Client: The surface my binder covers is a patch of strands and adjoining loops on a DUF386 domain-containing protein from the PVC group. The binder is a helical miniprotein of 66 residues.

Target: MVTDSLTNAKMYYGLGERIAKALQYLQEHDGTRLPLGKTPIDGDQIFALVQDNTTKPKAEGVWEAHRKYIDVQFVAAGVEQMGWAKVDTLTVKKPYDADADYALFDGSGDFLTVSAGSFTIFFPQDGHIPGVAVNDQPSAVRKIVVKVAVD

Starting binder: KKKSLEERLEEVFKDLGYSYELFEVIFEKIKKFLKKNKKDDKKLFKFLRRNGFSPDEVYKILEAMK

Predicted starting complex, target first:
Amino acid sequence: MVTDSLTNAKMYYGLGERIAKALQYLQEHDGTRLPLGKTPIDGDQIFALVQDNTTKPKAEGVWEAHRKYIDVQFVAAGVEQMGWAKVDTLTVKKPYDADADYALFDGSGDFLTVSAGSFTIFFPQDGHIPGVAVNDQPSAVRKIVVKVAVD
Amino acid sequence: KKKSLEERLEEVFKDLGYSYELFEVIFEKIKKFLKKNKKDDKKLFKFLRRNGFSPDEVYKILEAMK
Repeated sequence: MVTDSLTNAKMYYGLGERIAKALQYLQEHDGTRLPLGKTPIDGDQIFALVQDNTTKPKAEGVWEAHRKYIDVQFVAAGVEQMGWAKVDTLTVKKPYDADADYALFDGSGDFLTVSAGSFTIFFPQDGHIPGVAVNDQPSAVRKIVVKVAVD
Repeated sequence: KKKSLEERLEEVFKDLGYSYELFEVIFEKIKKFLKKNKKDDKKLFKFLRRNGFSPDEVYKILEAMK
């Protein structure tokens, strides 16, 4: 898992060409002005999901992980907490579904505050809970999730 | 009495914490999907997952579409 300001994105280009393209896309566009919904960046290999969300109480969060896509989750406006744990420390609640690219887990982990201008990268080994309210106080957030194909 | 599909989905999106503007974008995509495809919950699940909804959110959306 990586979490940092988008101003430091160049440090992470070496993680892979598609990750570099995802970070460059976020650097080259005003995230507050991107169209809502799905936008292809490179076919099905790289695409952006732009959402206006309300953060939710921590107790409503469910641990998830993906295998086909890496998540580059950028906060364009507002603030949220993101839960993180290595999936090998979590207990399988729902086995991996290859059609929908997810598995669900029970367990515990660490929660990070991610504010506007910052991103987090979740790899397949990273269990995560996004969209958690800071201090359990729901607030508006504009979020861009760039999905990056592993293969 | 009977709520339309649009009204049911609008309520679900509001309850899930999404903006009305995002609901409008996704509802248009759902309508286009349904015109091109026979209603099939497995295909709809995959479609909604690829539009950025969590599995729990997709189940709530599909329930509202029944």

Consultant: Every structure and binding change here comes from computation, with nothing measured at the bench.

Client: Binder Lys42, in helix 3, has no steady target contact. Would Lys42→Arg tighten or loosen the grip?

Consultant: Neither, the predictions say. Arginine forms a salt bridge with target Asp99, perhaps too exposed to water to add much. The starting design remains the running best.

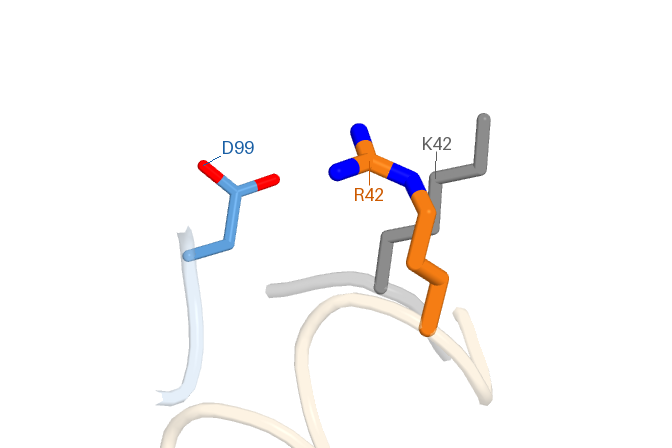
Lys42→Arg beside target Asp99, with the old side chain gray, the new one orange and target residues blue. In every panel, a dashed line is a polar contact in that particular model; a bond that most other predictions lack is treated as absent in the text.

Client: Binder Arg50, in helix 3, grazes target Lys38, Phe47 and Leu49. Does Arg50→Glu damage binding?

Consultant: It doesn't; predicted binding is stable. Glutamate skims the same residues, probably too lightly for the reversed charge to matter. The swap isn't kept.

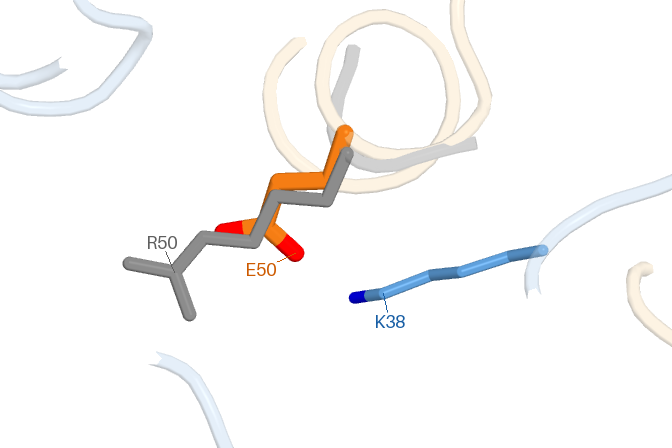
Arg50→Glu with target Lys38.

Client: Binder Glu21, in helix 2, brushes target Leu36. With Glu21→Asp, does binding drop?

Consultant: No, it is predicted to hold steady. Aspartate preserves both the charge and the faint contact, which may be why. Glu21 stays.

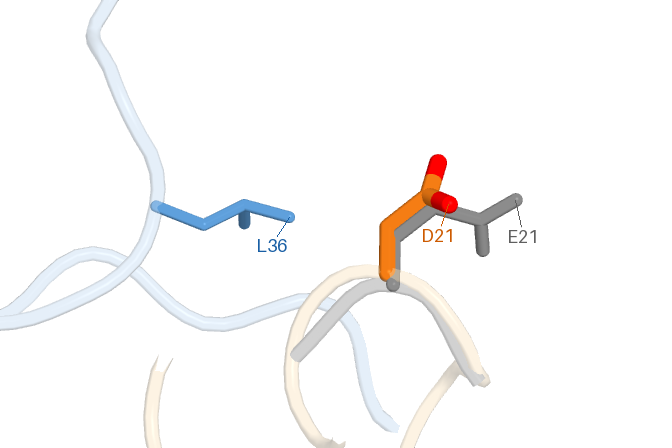
Glu21→Asp with target Leu36.

Client: I'm considering Glu21→Val at that same spot by target Leu36. What happens to binding?

Consultant: Predicted binding decreases, so the swap is dropped. The binder can't be placed reliably, leaving no contacts to interpret. Valine's branched side chain may suit the helix poorly, or the lost charge may matter.

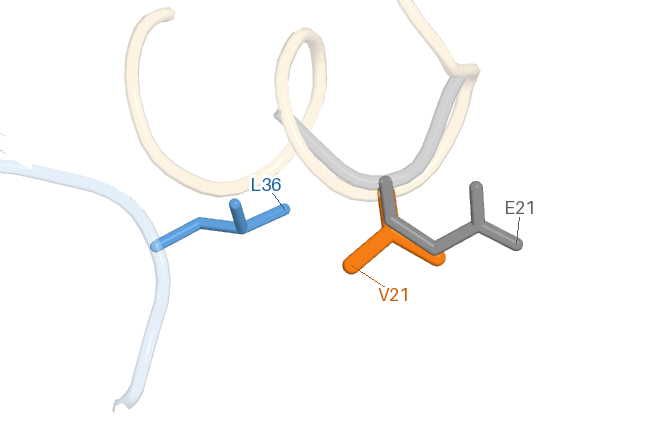
Glu21→Val with target Leu36.

Client: Binder loop residue Tyr18 rests against target Asn53, while binder Asn51 skims target Lys38, Leu49 and Gln51. Suppose Tyr18→Glu and Asn51→Ser came together?

Consultant: Binding would be expected to weaken. No dependable arrangement of the complex emerges, and neither swap can be blamed alone. Both are set aside.

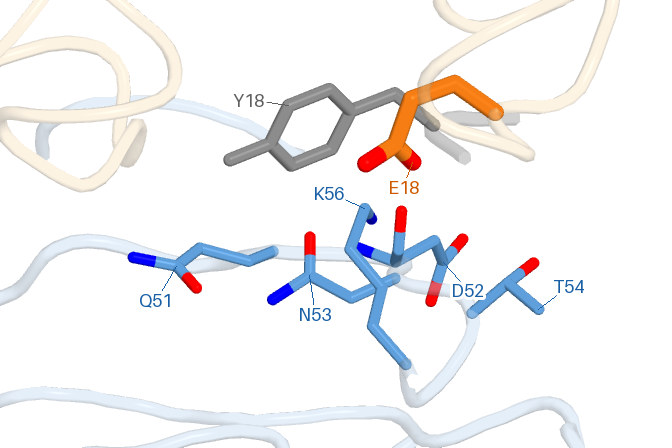
Tyr18→Glu with target Asp52, Asn53 and Thr54.

Client: Binder Arg49, in helix 3, lies against target Ala100 and Tyr102 and hydrogen-bonds to the Ala100 backbone. What does Arg49→Met do to affinity?

Consultant: It raises predicted affinity greatly, making this candidate the running best. Methionine gives up the hydrogen bond but still packs against both residues. A methyl group and an aromatic ring probably favor a flexible, nonpolar neighbor over a charge that must shed water.

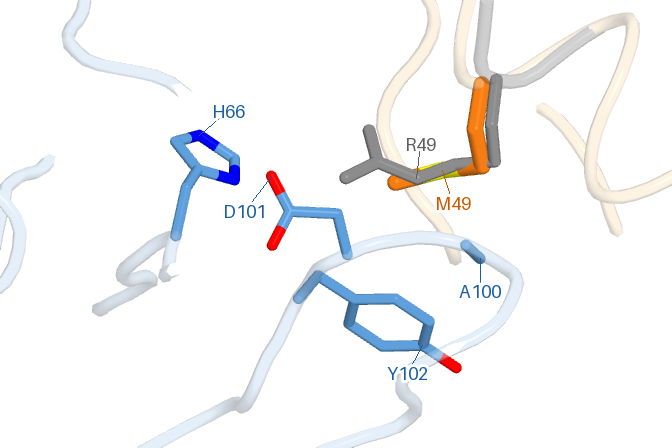
Arg49→Met with target Ala100 and Tyr102.

Client: Binder Phe45, a helical turn away, also presses on target Ala100 and Tyr102. Would Phe45→Gln tighten or loosen the grip?

Consultant: Loosen it severely, by prediction. Glutamine hydrogen-bonds to target Asp97 and still meets Ala100, but loses Tyr102. The polar bond apparently cannot replace aromatic packing, so Phe45 stays.

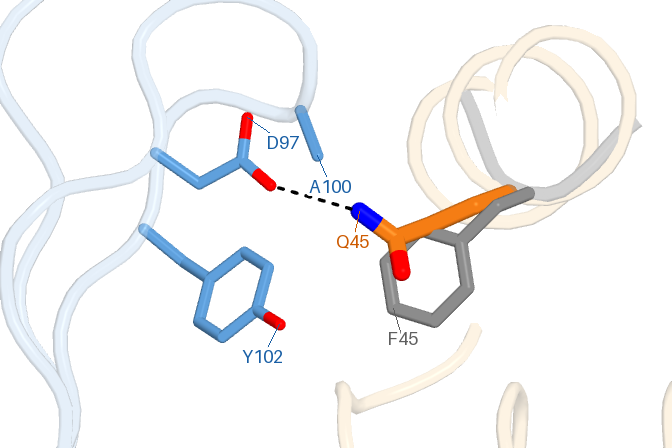
Phe45→Gln with target Asp97, Ala100 and Tyr102.

Client: In the running best, binder Arg50 forms a salt bridge with target Asp44, hydrogen-bonds to Tyr69 and sits near the like-charged Lys38. Does Arg50→Glu damage binding in this setting?

Consultant: It doesn't; computed binding is stable. Glutamate only grazes target Lys38, Phe47 and Leu49. Relief from charge repulsion may offset the lost bonds. Arg50 is retained.

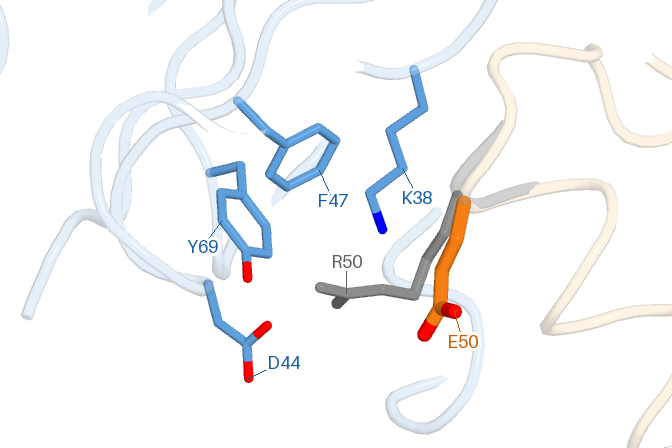
Arg50→Glu with target Lys38, Asp44, Phe47 and Tyr69.

Client: Binder Leu22, in helix 2, nestles against target Leu36 and Gln51. Judge Leu22→Tyr: does binding drop?

Consultant: No, predicted binding climbs, and Tyr22 joins Met49 in the running best. Tyrosine keeps both contacts and adds a hydrogen bond to target Gln51. A ring with a polar tip seems well matched to this partly greasy, partly polar spot.

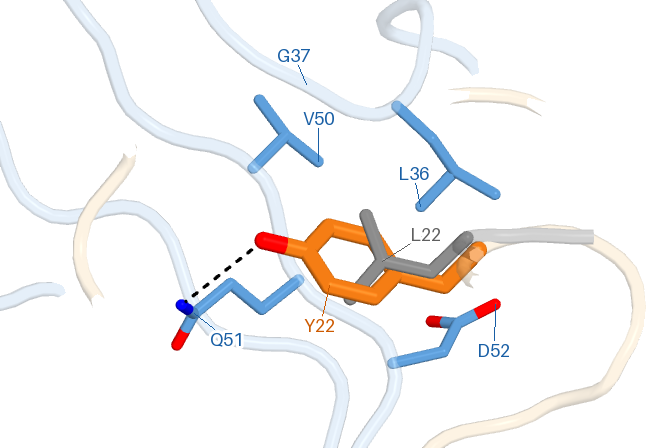
Leu22→Tyr with target Leu36, Gln51 and Asp52.

Client: Binder Tyr18 leans on target Asn53, and binder Arg50 pairs with target Asp44 near Lys38. What happens if I introduce Tyr18→Lys with Arg50→Glu?

Consultant: Modelled binding stays put, and neither is kept. Lys18 hydrogen-bonds to target Asn53, while Glu50 loses the salt bridge. Binder Ser19 trades its backbone pairing with target Asp52 for another hydrogen bond and packing there. Binder Tyr22 also meets Asp52 but loses its bond to target Gln51. These changes plausibly cancel.

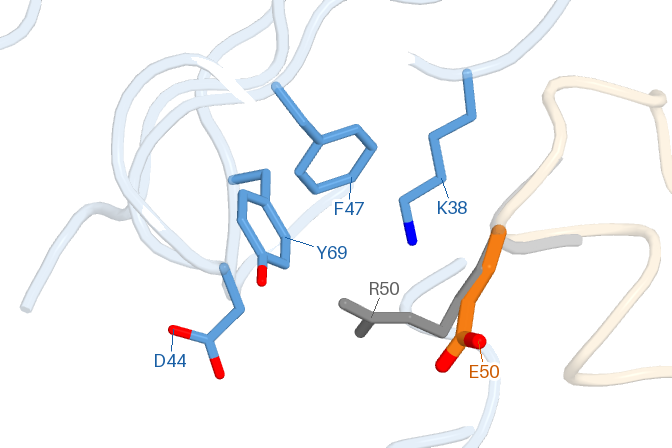
Arg50→Glu with target Lys38, Asp44 and their neighbors.

Client: Binder Lys42 now just reaches target Asp99, and binder loop residue Ser54 has no consistent partner. Suppose Lys42→Arg and Ser54→Leu were introduced?

Consultant: Binding would be expected to improve, and both enter the running best. Arg42 forms salt bridges with target Asp97 and Asp99, while Leu54 brushes target Glu64 and Pro130. Matching that acidic loop may help, but arginine alone made no clear difference earlier and leucine has no separate test, so the credit belongs to the pair.

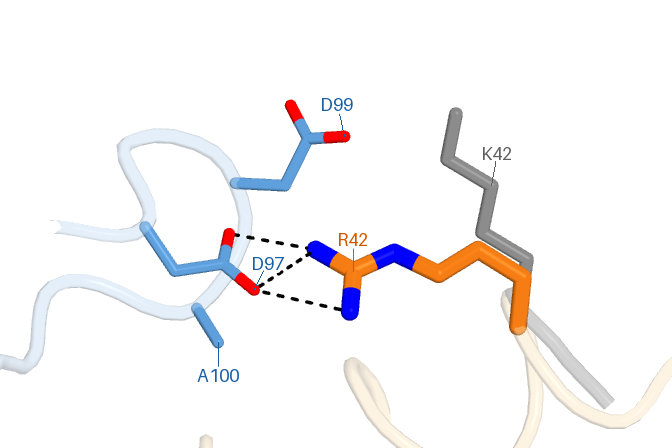
Lys42→Arg with target Asp97, Asp99 and Ala100.

Client: Binder Tyr18 still sits against target Asn53. What does Tyr18→Lys alone do to affinity?

Consultant: It leaves predicted affinity about the same, so Tyr18 stays. Lysine again hydrogen-bonds to Asn53, and binder Ser19 and Tyr22 make the same trades as before. The loop seems to have two comparable ways of meeting this strand.

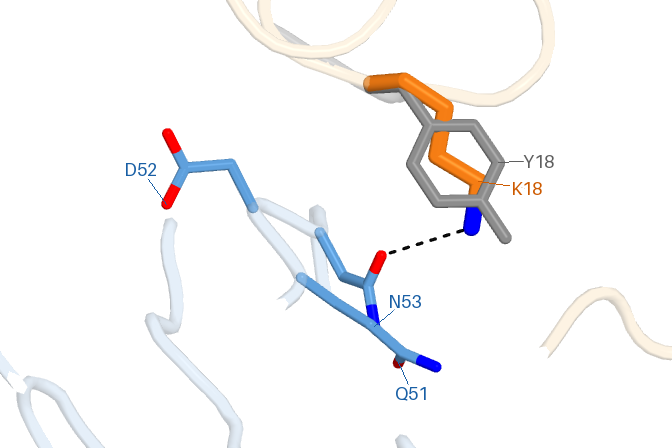
Tyr18→Lys with target Gln51, Asp52 and Asn53.

Client: Binder Gly17, in that loop, hydrogen-bonds through its backbone to target Thr54. Would Gly17→Leu tighten or loosen the grip?

Consultant: The predicted grip loosens sharply, so glycine stays. Leucine keeps those bonds and packs against Thr54, but binder Leu16 loses its backbone bond to target Lys56. The loop may need a shape that glycine, lacking a side chain, adopts most easily.

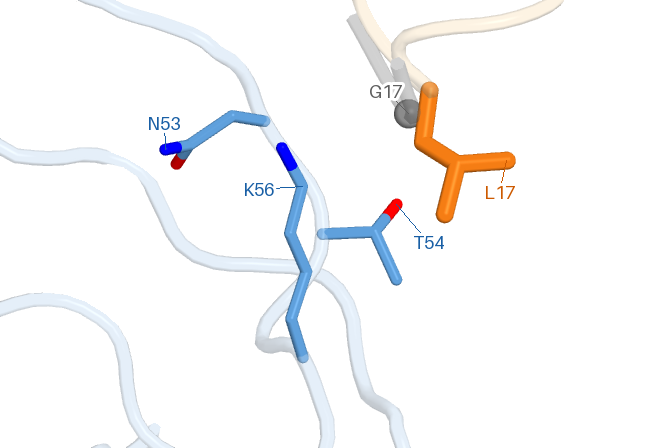
Gly17→Leu with target Asn53, Thr54 and Lys56.

Client: Binder Gly17 holds target Thr54, while binder Asp56, in helix 4, lightly touches target Val62. Does Gly17→Glu with Asp56→Gln damage binding?

Consultant: It does; predicted binding suffers badly, and both are discarded. Glu17 keeps the Thr54 bonds and adds packing, Gln56 still skims Val62, and binder Tyr22 loses its bond to target Gln51. Losing glycine is the likelier cause, though this candidate doesn't isolate it.

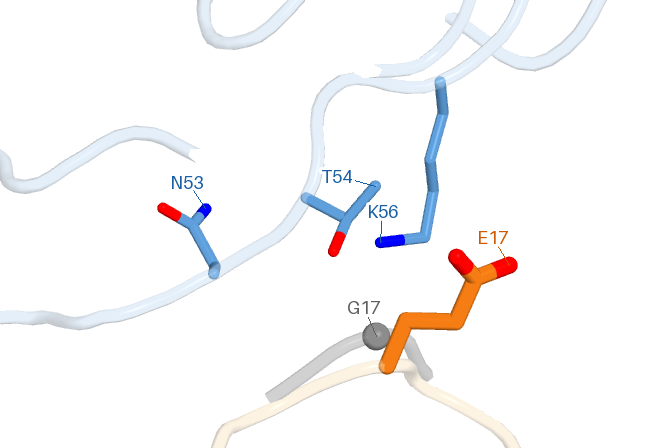
Gly17→Glu with target Asn53, Thr54 and Lys56.

Client: Binder Asn51, in helix 3, makes glancing contact with target Lys38, Leu49 and Gln51. Does binding drop with Asn51→Gln?

Consultant: No, computed binding holds steady. The longer amide makes the same faint contacts, suggesting a conservative change. Binder Tyr18 gains packing against target Gln51 without evident benefit. The running best stands.

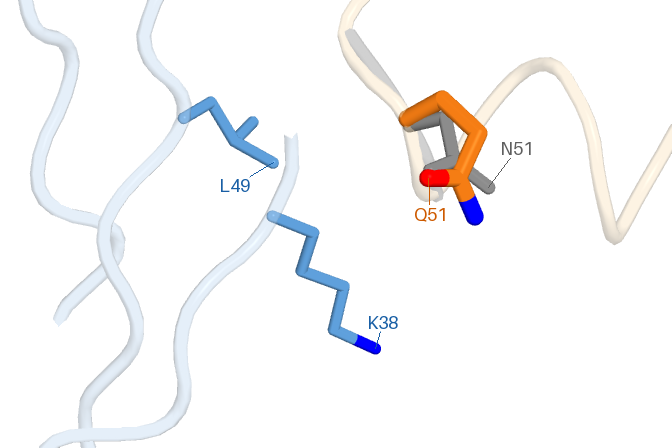
Asn51→Gln with target Lys38 and Leu49.

Client: Binder Glu21 grazes target Leu36, and binder Met49 covers target Ala100 and Tyr102. I'm considering Glu21→Tyr with Met49→Ser. What happens?

Consultant: Predicted binding decreases, and neither is kept. The binder docks differently, with Tyr21 against target Asn53, Pro130 and Gly131, hydrogen-bonding to Asn53 and, through its backbone, to Glu64. Ser49 has no lasting contact. Losing methionine's packing may contribute, but two swaps and a shifted binder obscure the cause.

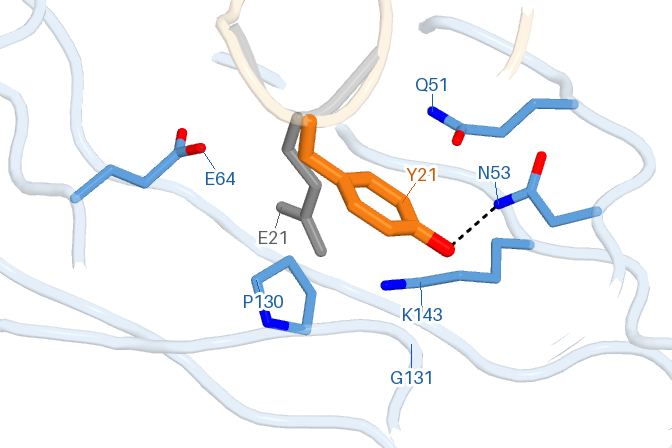
Glu21→Tyr, with the old binder laid onto the new pose, beside target Asn53, Glu64, Pro130 and Gly131.

Client: Binder Glu28, in helix 2, has no regular contact with the target. Suppose Glu28→Lys were introduced?

Consultant: Little change in binding is expected. Lysine finds no partner either, which probably explains why the charge is unimportant. Glu28 remains.

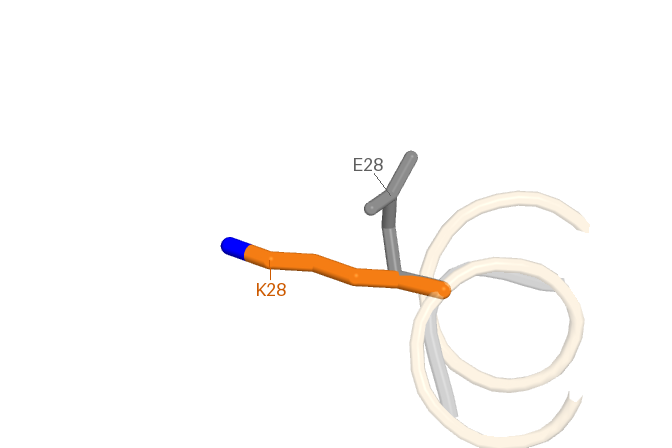
Glu28→Lys, with no target residue near enough to draw.

Client: Back to binder Gly17 and its backbone bonds to target Thr54: what does Gly17→His do to affinity?

Consultant: It reduces predicted affinity greatly and is rejected. Histidine packs against Thr54 and keeps the backbone pairing, but the other Thr54 bond goes, as does binder Leu16's bond to target Lys56. Very different replacements fare alike here, suggesting that the loop accommodates a side chain poorly.

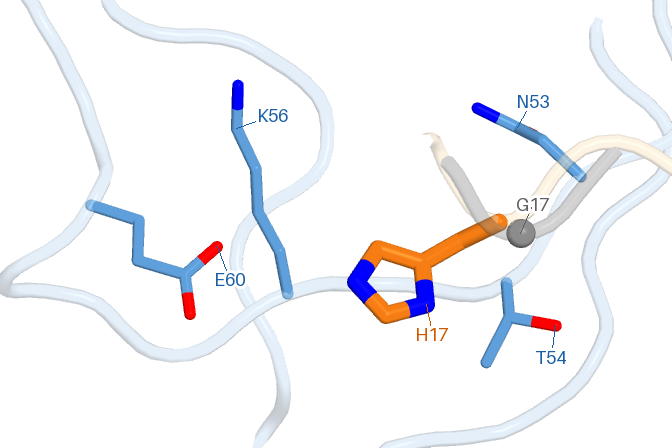
Gly17→His with target Asn53, Thr54 and Lys56.

Client: Binder Pro55, in helix 4, rests on target Tyr102. Would Pro55→Ala tighten or loosen the grip?

Consultant: Likely neither, going by the predictions. Alanine meets target Tyr102 and Leu104, while binder Tyr18 and Leu54 gain packing against target Gln51 and Pro130, respectively. A small nonpolar residue seems sufficient, and the swap isn't carried forward.

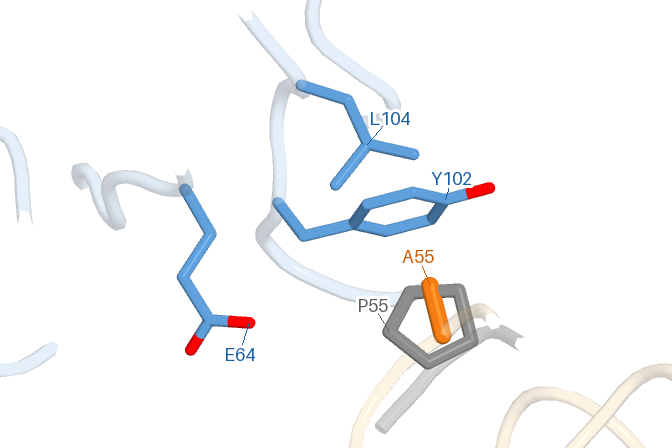
Pro55→Ala with target Glu64, Tyr102 and Leu104.

Client: Which candidate is best overall?

Consultant: The one carrying Leu22→Tyr, Lys42→Arg, Arg49→Met and Ser54→Leu. Its predicted binding is far better than the starting design's, and its interface is modelled with confidence.

Final binder: KKKSLEERLEEVFKDLGYSYEYFEVIFEKIKKFLKKNKKDDRKLFKFLMRNGFLPDEVYKILEAMK

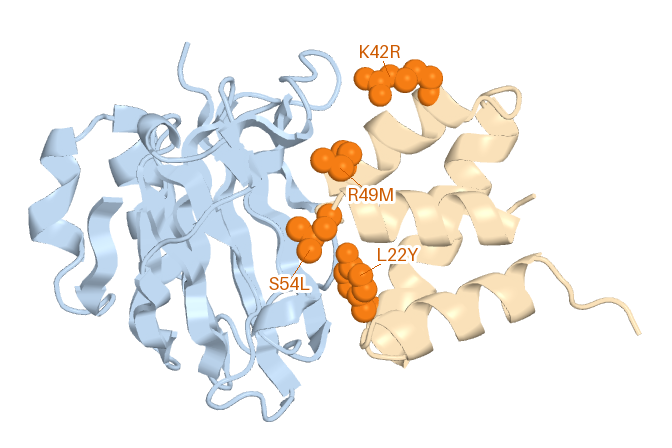
The whole final complex, with the target pale blue, the binder pale orange and the changed side chains as orange spheres.

Client: So what does this target want from a binder?

Consultant: The predictions favor nonpolar cover over target Ala100 and Tyr102, supplied by binder Phe45 and Met49, with proline or alanine at binder position 55. Along the target strand from Gln51 to Thr54, they favor glycine at binder position 17, in a loop that bonds through its backbone, and tyrosine at 22, which packs against target Leu36 and hydrogen-bonds to Gln51. Binder Arg42, facing target Asp97 and Asp99, is favored in combination with binder Leu54.

Binder positions 18, 28, 50 and 51 tolerate the single swaps examined, and extra contacts alone don't promise better predicted binding. The predictions argue against replacing binder Gly17, putting polar side chains at 45 or 49, placing valine at 21, or pairing Glu18 with Ser51.